The target was mycothiol acetyltransferase.

Target sequence: MDLTIRVAEPAEYAVLGEIVAEAYLGDGLLDGPQDPYLVKLRAVEQRAAEAEVLVALDADGAVLGGVTYAAPGTPWRDIAGPDEAEFRMLAVARAGRGRGVGEALVRACVERARSTKGVRALVLSTQPGMLPAHRIYRRLGFLRTPERDWEPVPGLRLMTFRLPLEAVS

Starting binder sequence: MTFEELFEKVLEEGDYPEPSKRFLRRNADFFREWARARGADPKGPEEFKRLFEEFLEFIRRNPPVFFLL

Co-folded model of the target and the binder:
């Protein structure tokens, strides 16, 4: 499959929000279209202004997924230190699953991190049960950092991974 | 006490690690809107804390979405 990975344009923010919402709504937990969580999902515009939102597109221009890349010092990081970049919000539409879209988006974040001044590693947090995502991270050389695992709320532990970028000679 | 004052009070009393406080602060506006959508109108710190704990449980039940935002 031919994929294009690039910075999202404003016209794509709504569909990106829907991709995230659809992953969530599969659990049946929203109260319908006025659920304030949908408003938060639609806030992709704000996140794109404060970080870098990347999209994956197929050959026909359909949005298949997205990811948010946070350079050092941005407000969208969770665990990144001053010399680390972080990515968040990796989501793949149902139509893009099993086709390498998630891996392509992570690779794009790695390339962004390599070209970001002062960045020595790329980090992320993920849930223990997101096994397809874990396989991508391990395949790409990310290492577990269990000492950095954390709970955004009590009872919900996130696993962390780190990809060193300074090892290239 | 304002929503912001009650929110910070709950955060400090809960003794959360700094990354957890950062996450929760980033989601304070969402908590306000979530509470409003459910018709909640807490009148003091005790009611606010109970509502906050319900919000944490909501996050636990719906984790993939909250960590993407």
């Amino acid at each position: 499959m031919d994929l294009t990975i690039r910075v999202a344009e404003p016209a794509e923010y709504a569909v990106l929000g829907e991709i995230v919402a659809e992953a969530y709504l599969g659990d049946g937990l929203l109260d319908g279209p006025q659920d304030p969580y949908l408003v938060k999902l639609r806030a992709v515009e704000q996140r794109a202004a404060e970080a870098e939102v990347l999209v994956a597109l197929d050959a026909d221009g359909a949005v298949l997924g997205g990811v948010t890349y946070a350079a050092p010092g941005t407000p969208w990081r969770d665990i990144a230190g001053p010399d680390e970049a972080e990515f968040r919000m990796l989501a793949v539409a149902r139509a893009g699953r099993g086709r390498g879209v998630g891996e392509a988006l992570v690779r794009a974040c790695v390339e962004r991190a390599r070209s970001t001044k002062g960045v020595r590693a790329l980090v992320l947090s993920t849930q223990p049960g997101m096994l397809p995502a874990h396989r991508i991270y391990r395949r790409l050389g990310f290492l577990r950092t269990p000492e950095r695992d954390w709970e955004p709320v009590p009872g919900l532990r996130l696993m962390t991974f780190r990809l060193p970028l300074e090892a290239v000679s | 006490m304002t929503f912001e004052e009650l929110f910070e009070k709950v955060l400090e009393e809960g003794d959360y690690p700094e990354p957890s406080k950062r996450f929760l602060r980033r989601n304070a506006d969402f908590f306000r809107e979530w509470a409003r959508a459910r018709g909640a109108d807490p009148k003091g710190p005790e009611e606010f804390k109970r509502l906050f704990e319900e919000f944490l449980e909501f996050i636990r039940r719906n984790p993939p979405v909250f960590f993407l935002l």

All structures and binding effects described here were computed predictions rather than measurements.

## Variant 1

R26V changed an arginine in the binder's second helix that lay against target W76 and formed a salt bridge with D78, close to the like charge of R88. The change was predicted to be unfavorable for binding. No reliable pose emerged, and the starting design remained the baseline. Losing the salt bridge and the long side chain probably outweighed any relief from repulsion.

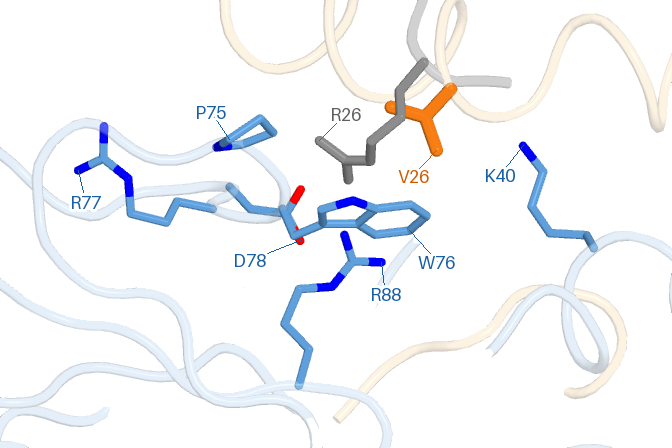
R26V near target W76, D78 and R88, with the old side chain in gray, the new in orange and target residues in blue. In every panel, a dashed line is a polar contact in that particular model; the discussion ignores those that don't recur across predictions.

## Variant 2

F67W enlarged a ring in the binder's C-terminal tail. F67 had contacted target Q127, P152, L156 and L158, while its backbone hydrogen-bonded to R88. The model suggested that F67W left affinity about where it was, and the change was not kept. The pose shifted, W67 only grazed target L90 and M130, and binder P63 and L68 lost contact with target L156 and M89, respectively. These losses did not explain the neutral result.

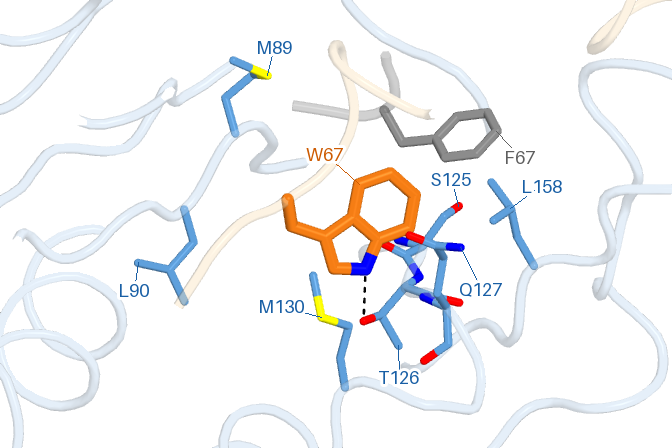
F67W near target L90, Q127 and M130, with the old binder superimposed on the new pose.

## Variant 3

N62G and L68F both altered the tail, where N62 had rested on target L29, and L68 on target M89 and L90. What the pair produced was weaker predicted binding. The binder could not be placed with confidence. Glycine may have loosened the tail, or phenylalanine may have fitted poorly, but the two effects could not be separated.

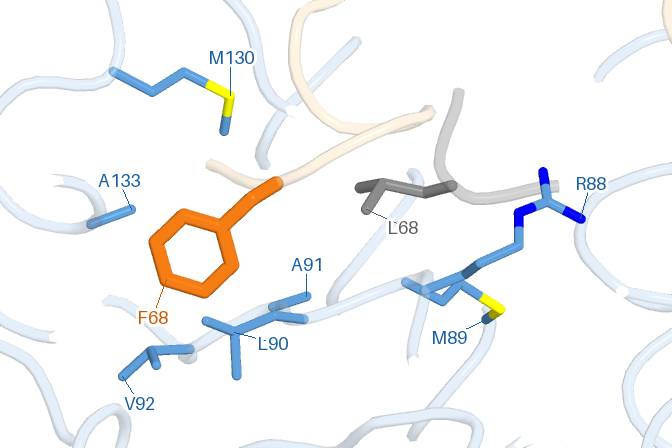
L68F near target M89 and L90, with the variant superimposed on the baseline pose.

## Variant 4

S20I and L24M in the second helix were combined with L68W. Binder S20 had hydrogen-bonded to the backbone of target E151 and touched P152, binder L24 had skimmed target P152 and V153, and binder L68 had contacted target M89 and L90. This variant was predicted to bind far less tightly than the baseline. It yielded no dependable pose. Loss of the serine hydroxyl and excess bulk at position 68 were both plausible causes.

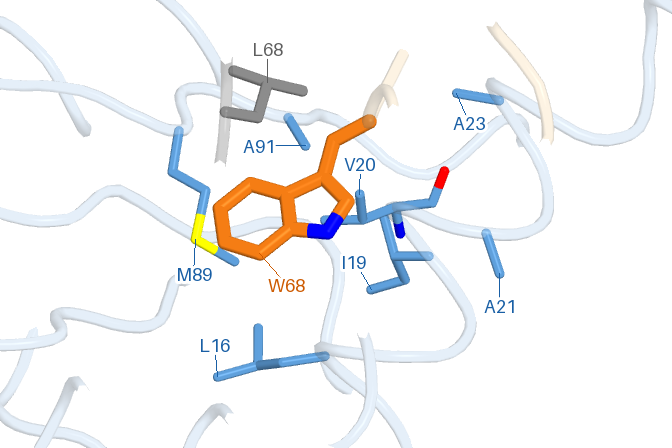
L68W near target V20, A23 and M89, with the variant superimposed on the baseline pose.

## Variant 5

R22E reversed the charge of a second-helix residue that hydrogen-bonded to the backbone of target D78. The computed verdict was a loss. E22 made no lasting target contact, the pose shifted, and binder F67 parted from target P152 and L156. A glutamate side chain cannot donate a hydrogen bond as arginine does, and it may also have been repelled by the acidic D78.

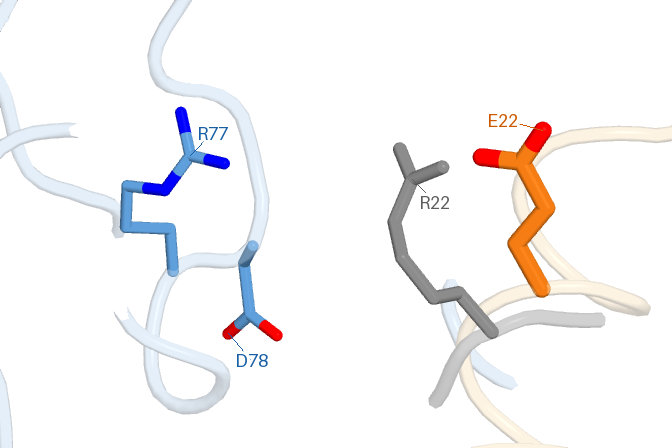
R22E beside target R77 and D78.

## Variant 6

N27M replaced a second-helix asparagine that had no persistent contact with the target. The change was predicted to be neutral for binding and was not retained. Methionine likewise found no steady partner, although binder P63 lost its contact with target Q127. Added hydrophobic surface presumably offered little where nothing buried it.

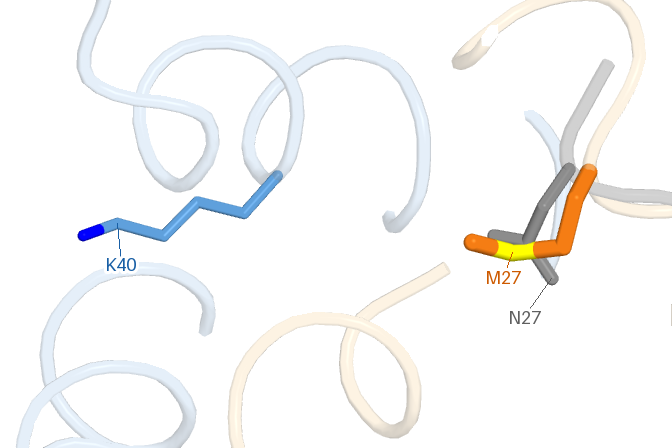
N27M shown with target K40.

## Variant 7

V65L lengthened a tail side chain that sat against target Y24 and Y37. The model suggested that V65L left affinity higher than before, and this variant became the baseline. L65 lay against target K40 and hydrogen-bonded to it through its own backbone, while binder F67 lost contact with target Q127. Leucine reaches farther than the β-branched valine and constrains the backbone less, which may have helped the tail settle.

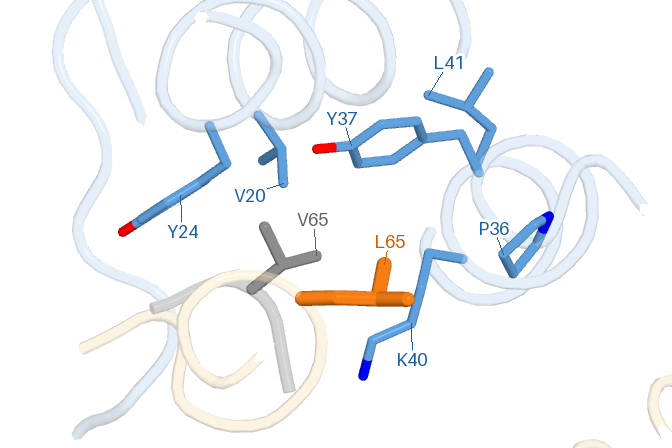
V65L among target Y24, Y37 and K40.

## Variant 8

F58K in the third helix accompanied N62F and P64L in the tail. The original residues had touched target P36, L29 and Y24, respectively. What these changes produced in the model was weaker binding. K58 had no stable partner, F62 met target Y24 and D27, and L64 only brushed the target. Binder L69 gained contacts with target V20, K40 and R47, but binder L65 lost its hydrogen bond to K40. The new contacts may not have repaid the loss of the F58 ring and the rigid proline.

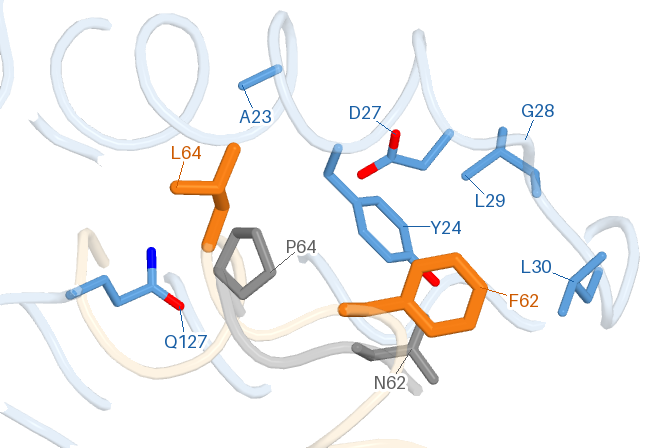
N62F and P64L near target Y24, D27 and L29.

## Variant 9

R60A truncated a third-helix arginine that hydrogen-bonded to the backbone of target P154. The variant was expected to bind less tightly than the baseline. Alanine made only glancing contact with target V153, P154 and L156, and the hydrogen bond between binder L65 and target K40 disappeared. The arginine probably helped to anchor the helix to this target loop.

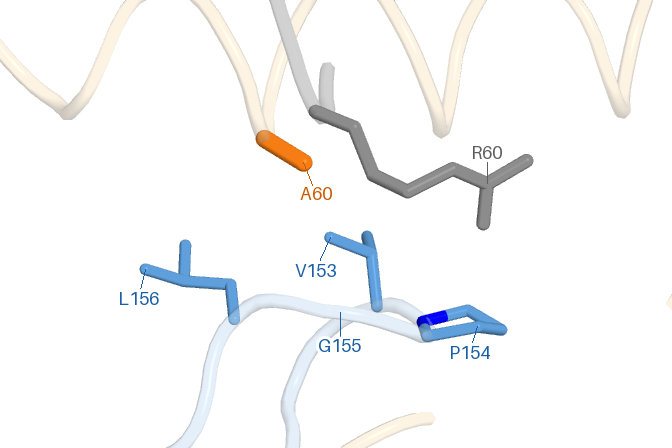
R60A beside target V153, P154, G155 and L156.

## Variant 10

S20E, R26W and F67Q were introduced together. In the baseline, S20 engaged target E151 and P152, R26 engaged target W76, R77 and D78, and F67 lay against target P152, L156 and L158. The predicted verdict was a large loss. No trustworthy pose was obtained. Disturbing a hydrogen bond, a salt bridge and hydrophobic packing at once was probably too costly, although no single change could be blamed.

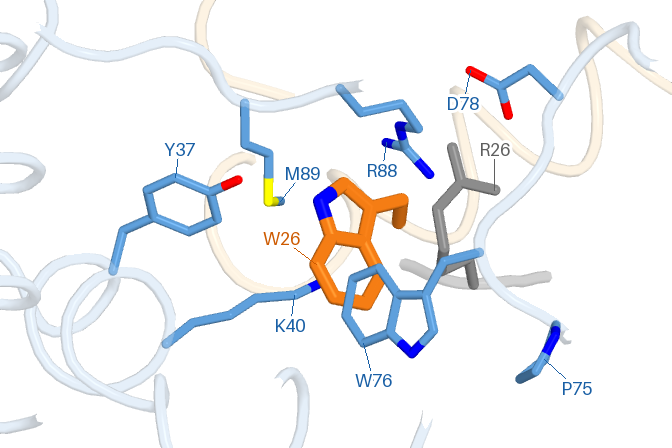
R26W near target W76, D78 and R88.

## Variant 11

P19L in the second helix was paired with L68A. P19 had rested on target W150, while L68 had contacted target V20 and M89 and shared a main-chain hydrogen bond with L90. The pair was predicted to be favorable for binding, and both changes joined V65L in the baseline. L19 kept the W150 contact, and A68 retained only M89. Leucine may have covered the tryptophan better, or alanine may have eased the fit of the tail, but neither change was tested alone.

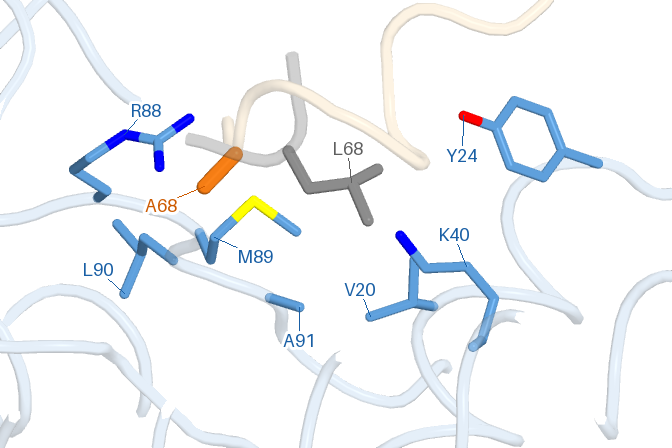
L68A near target V20, M89 and L90.

## Variant 12

L69N placed a polar side chain on the binder's last residue, which then shared a main-chain hydrogen bond with target L90. The model suggested that affinity stayed about the same, so the baseline was unchanged. N69 contacted target R88 and formed hydrogen bonds with M89, L90, S125 and T126. Binder F67 and A68 also gained backbone hydrogen bonds to target Q127 and L90, respectively. The cost of stripping water from these polar groups may have offset the new bonds.

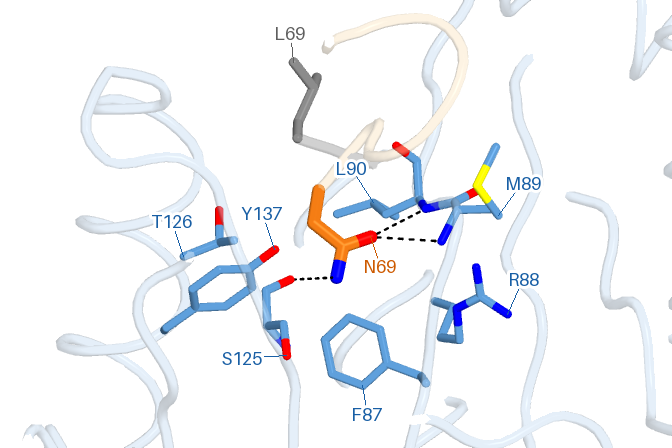
L69N among target M89, L90, S125 and T126.

## Variant 13

R22Y and F23M in the second helix were combined with A68I. R22 had bonded to the backbone of target D78 near the like-charged R77, F23 had covered target W150, P152 and V153, and A68 had touched target M89. What the combination produced was far weaker predicted binding. With no reliable pose, the cause remained uncertain: loss of the arginine, removal of the F23 ring and crowding at position 68 could each have contributed.

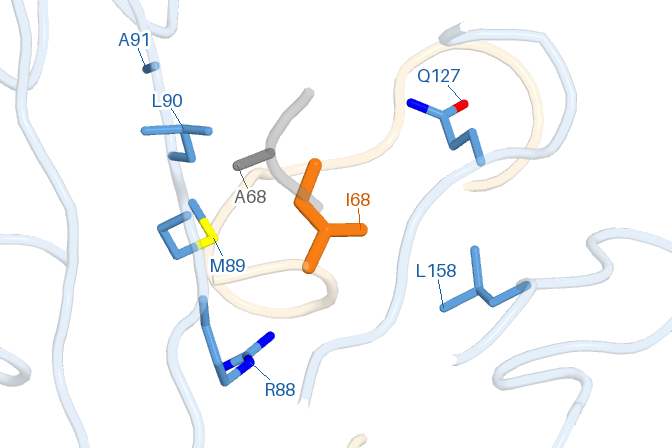
A68I near target R88, M89 and L90, with the variant superimposed on the baseline pose.

## Variant 14

R60M, A68V and L69V were made together. R60 and L69 had hydrogen-bonded to the backbones of target P154 and L90, respectively, and A68 had contacted target M89. This variant was predicted to bind less tightly than the baseline. M60 lay against target V153, G155 and L156 without a hydrogen bond. V68 contacted target Y24 and M89 and took over the L90 bond, V69 made only marginal contacts, and binder F23 lost target V153. As with R60A, the missing arginine bond was a plausible contributor.

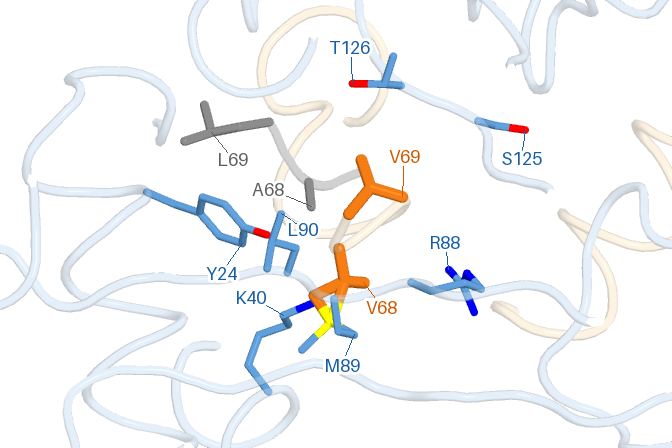
L69V and A68V near target Y24, M89 and L90, with the old binder superimposed on the new pose.

## Variant 15

P64Q, A68S and L69N made the tail more polar. P64 had rested on target A23 and Y24, A68 had touched target M89, and L69 had bonded to the main chain of target L90. The computed verdict was a gain, and all three changes entered the baseline.

Q64 lay against target Y24 and bonded to it through its own backbone. S68 hydrogen-bonded to the backbone of target L90, and N69 to those of F87, M89, L90 and S125. Binder S20, R60 and F67 also gained interactions with target P152, G155 and Q127, respectively. Because L69N alone had been neutral, the gain probably required at least one of its companions, perhaps to seat the tail against the target's main chain.

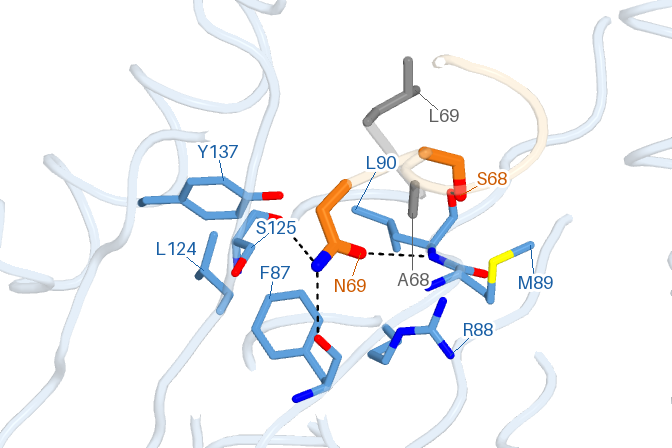
L69N and A68S among target F87, M89, L90 and S125.

## Variant 16

S20F and F66L were combined with the reversion L65V. S20 had bonded to the backbone of target P152, L65 had engaged target Y24 and Y37, and F66 had touched Y37 while its backbone bonded to target R88. The combination was predicted to be strongly unfavorable for binding. In a shifted pose, F20 covered target P152 to P154 without a hydrogen bond, V65 merely grazed target L25, and L66 moved to target P152 and L156. Binder F67 reached target V20 and Y24, while binder Y16 left target P154. The changes appeared jointly to have displaced the tail.

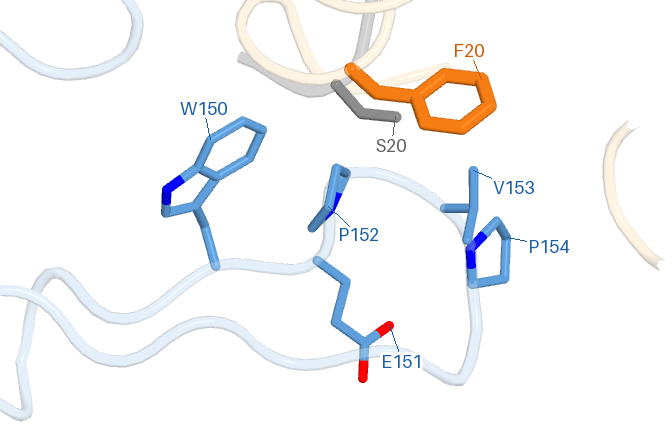
S20F beside target E151, P152, V153 and P154.

## The best design and its interface

Variant 15 was the best design overall. It carried P19L, P64Q, V65L, L68S (by way of alanine) and L69N, and was predicted to bind far better than the starting design, with a confidently modelled interface.

Final binder sequence: MTFEELFEKVLEEGDYPELSKRFLRRNADFFREWARARGADPKGPEEFKRLFEEFLEFIRRNPQLFFSN

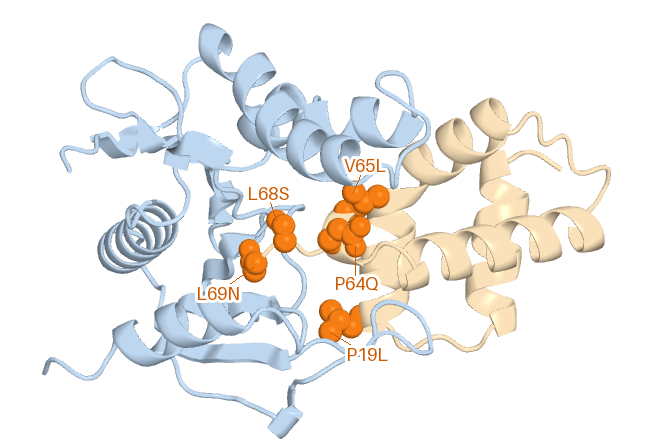
The final complex, with the target in pale blue, the binder in pale orange and side chains differing from the start as orange spheres.

The predictions favored hydrophobic cover of the target loop from W150 to L158, supplied by binder Y16, L19, F23, L56, I59, P63 and F67, with a small serine at 20 and an arginine at 60 bonding to its backbone. They also favored binder arginines at 22 and 26 facing target D78. Binder F30 and A37 lay against target P36 but were never varied. In the tail, the preferred pattern was leucine at 65 and phenylalanine at 66 against target Y37, glutamine at 64 beside target Y24, and compact polar residues at 68 and 69 meeting the target backbone around L90. Of the retained changes, only V65L was predicted to help in a variant of its own.

The predictions argued against reversing the charge at binder position 22 or shortening the arginines at 26 and 60. Replacing S20, or introducing aromatic or β-branched residues at 68, also accompanied weaker predicted binding every time, although always alongside other changes.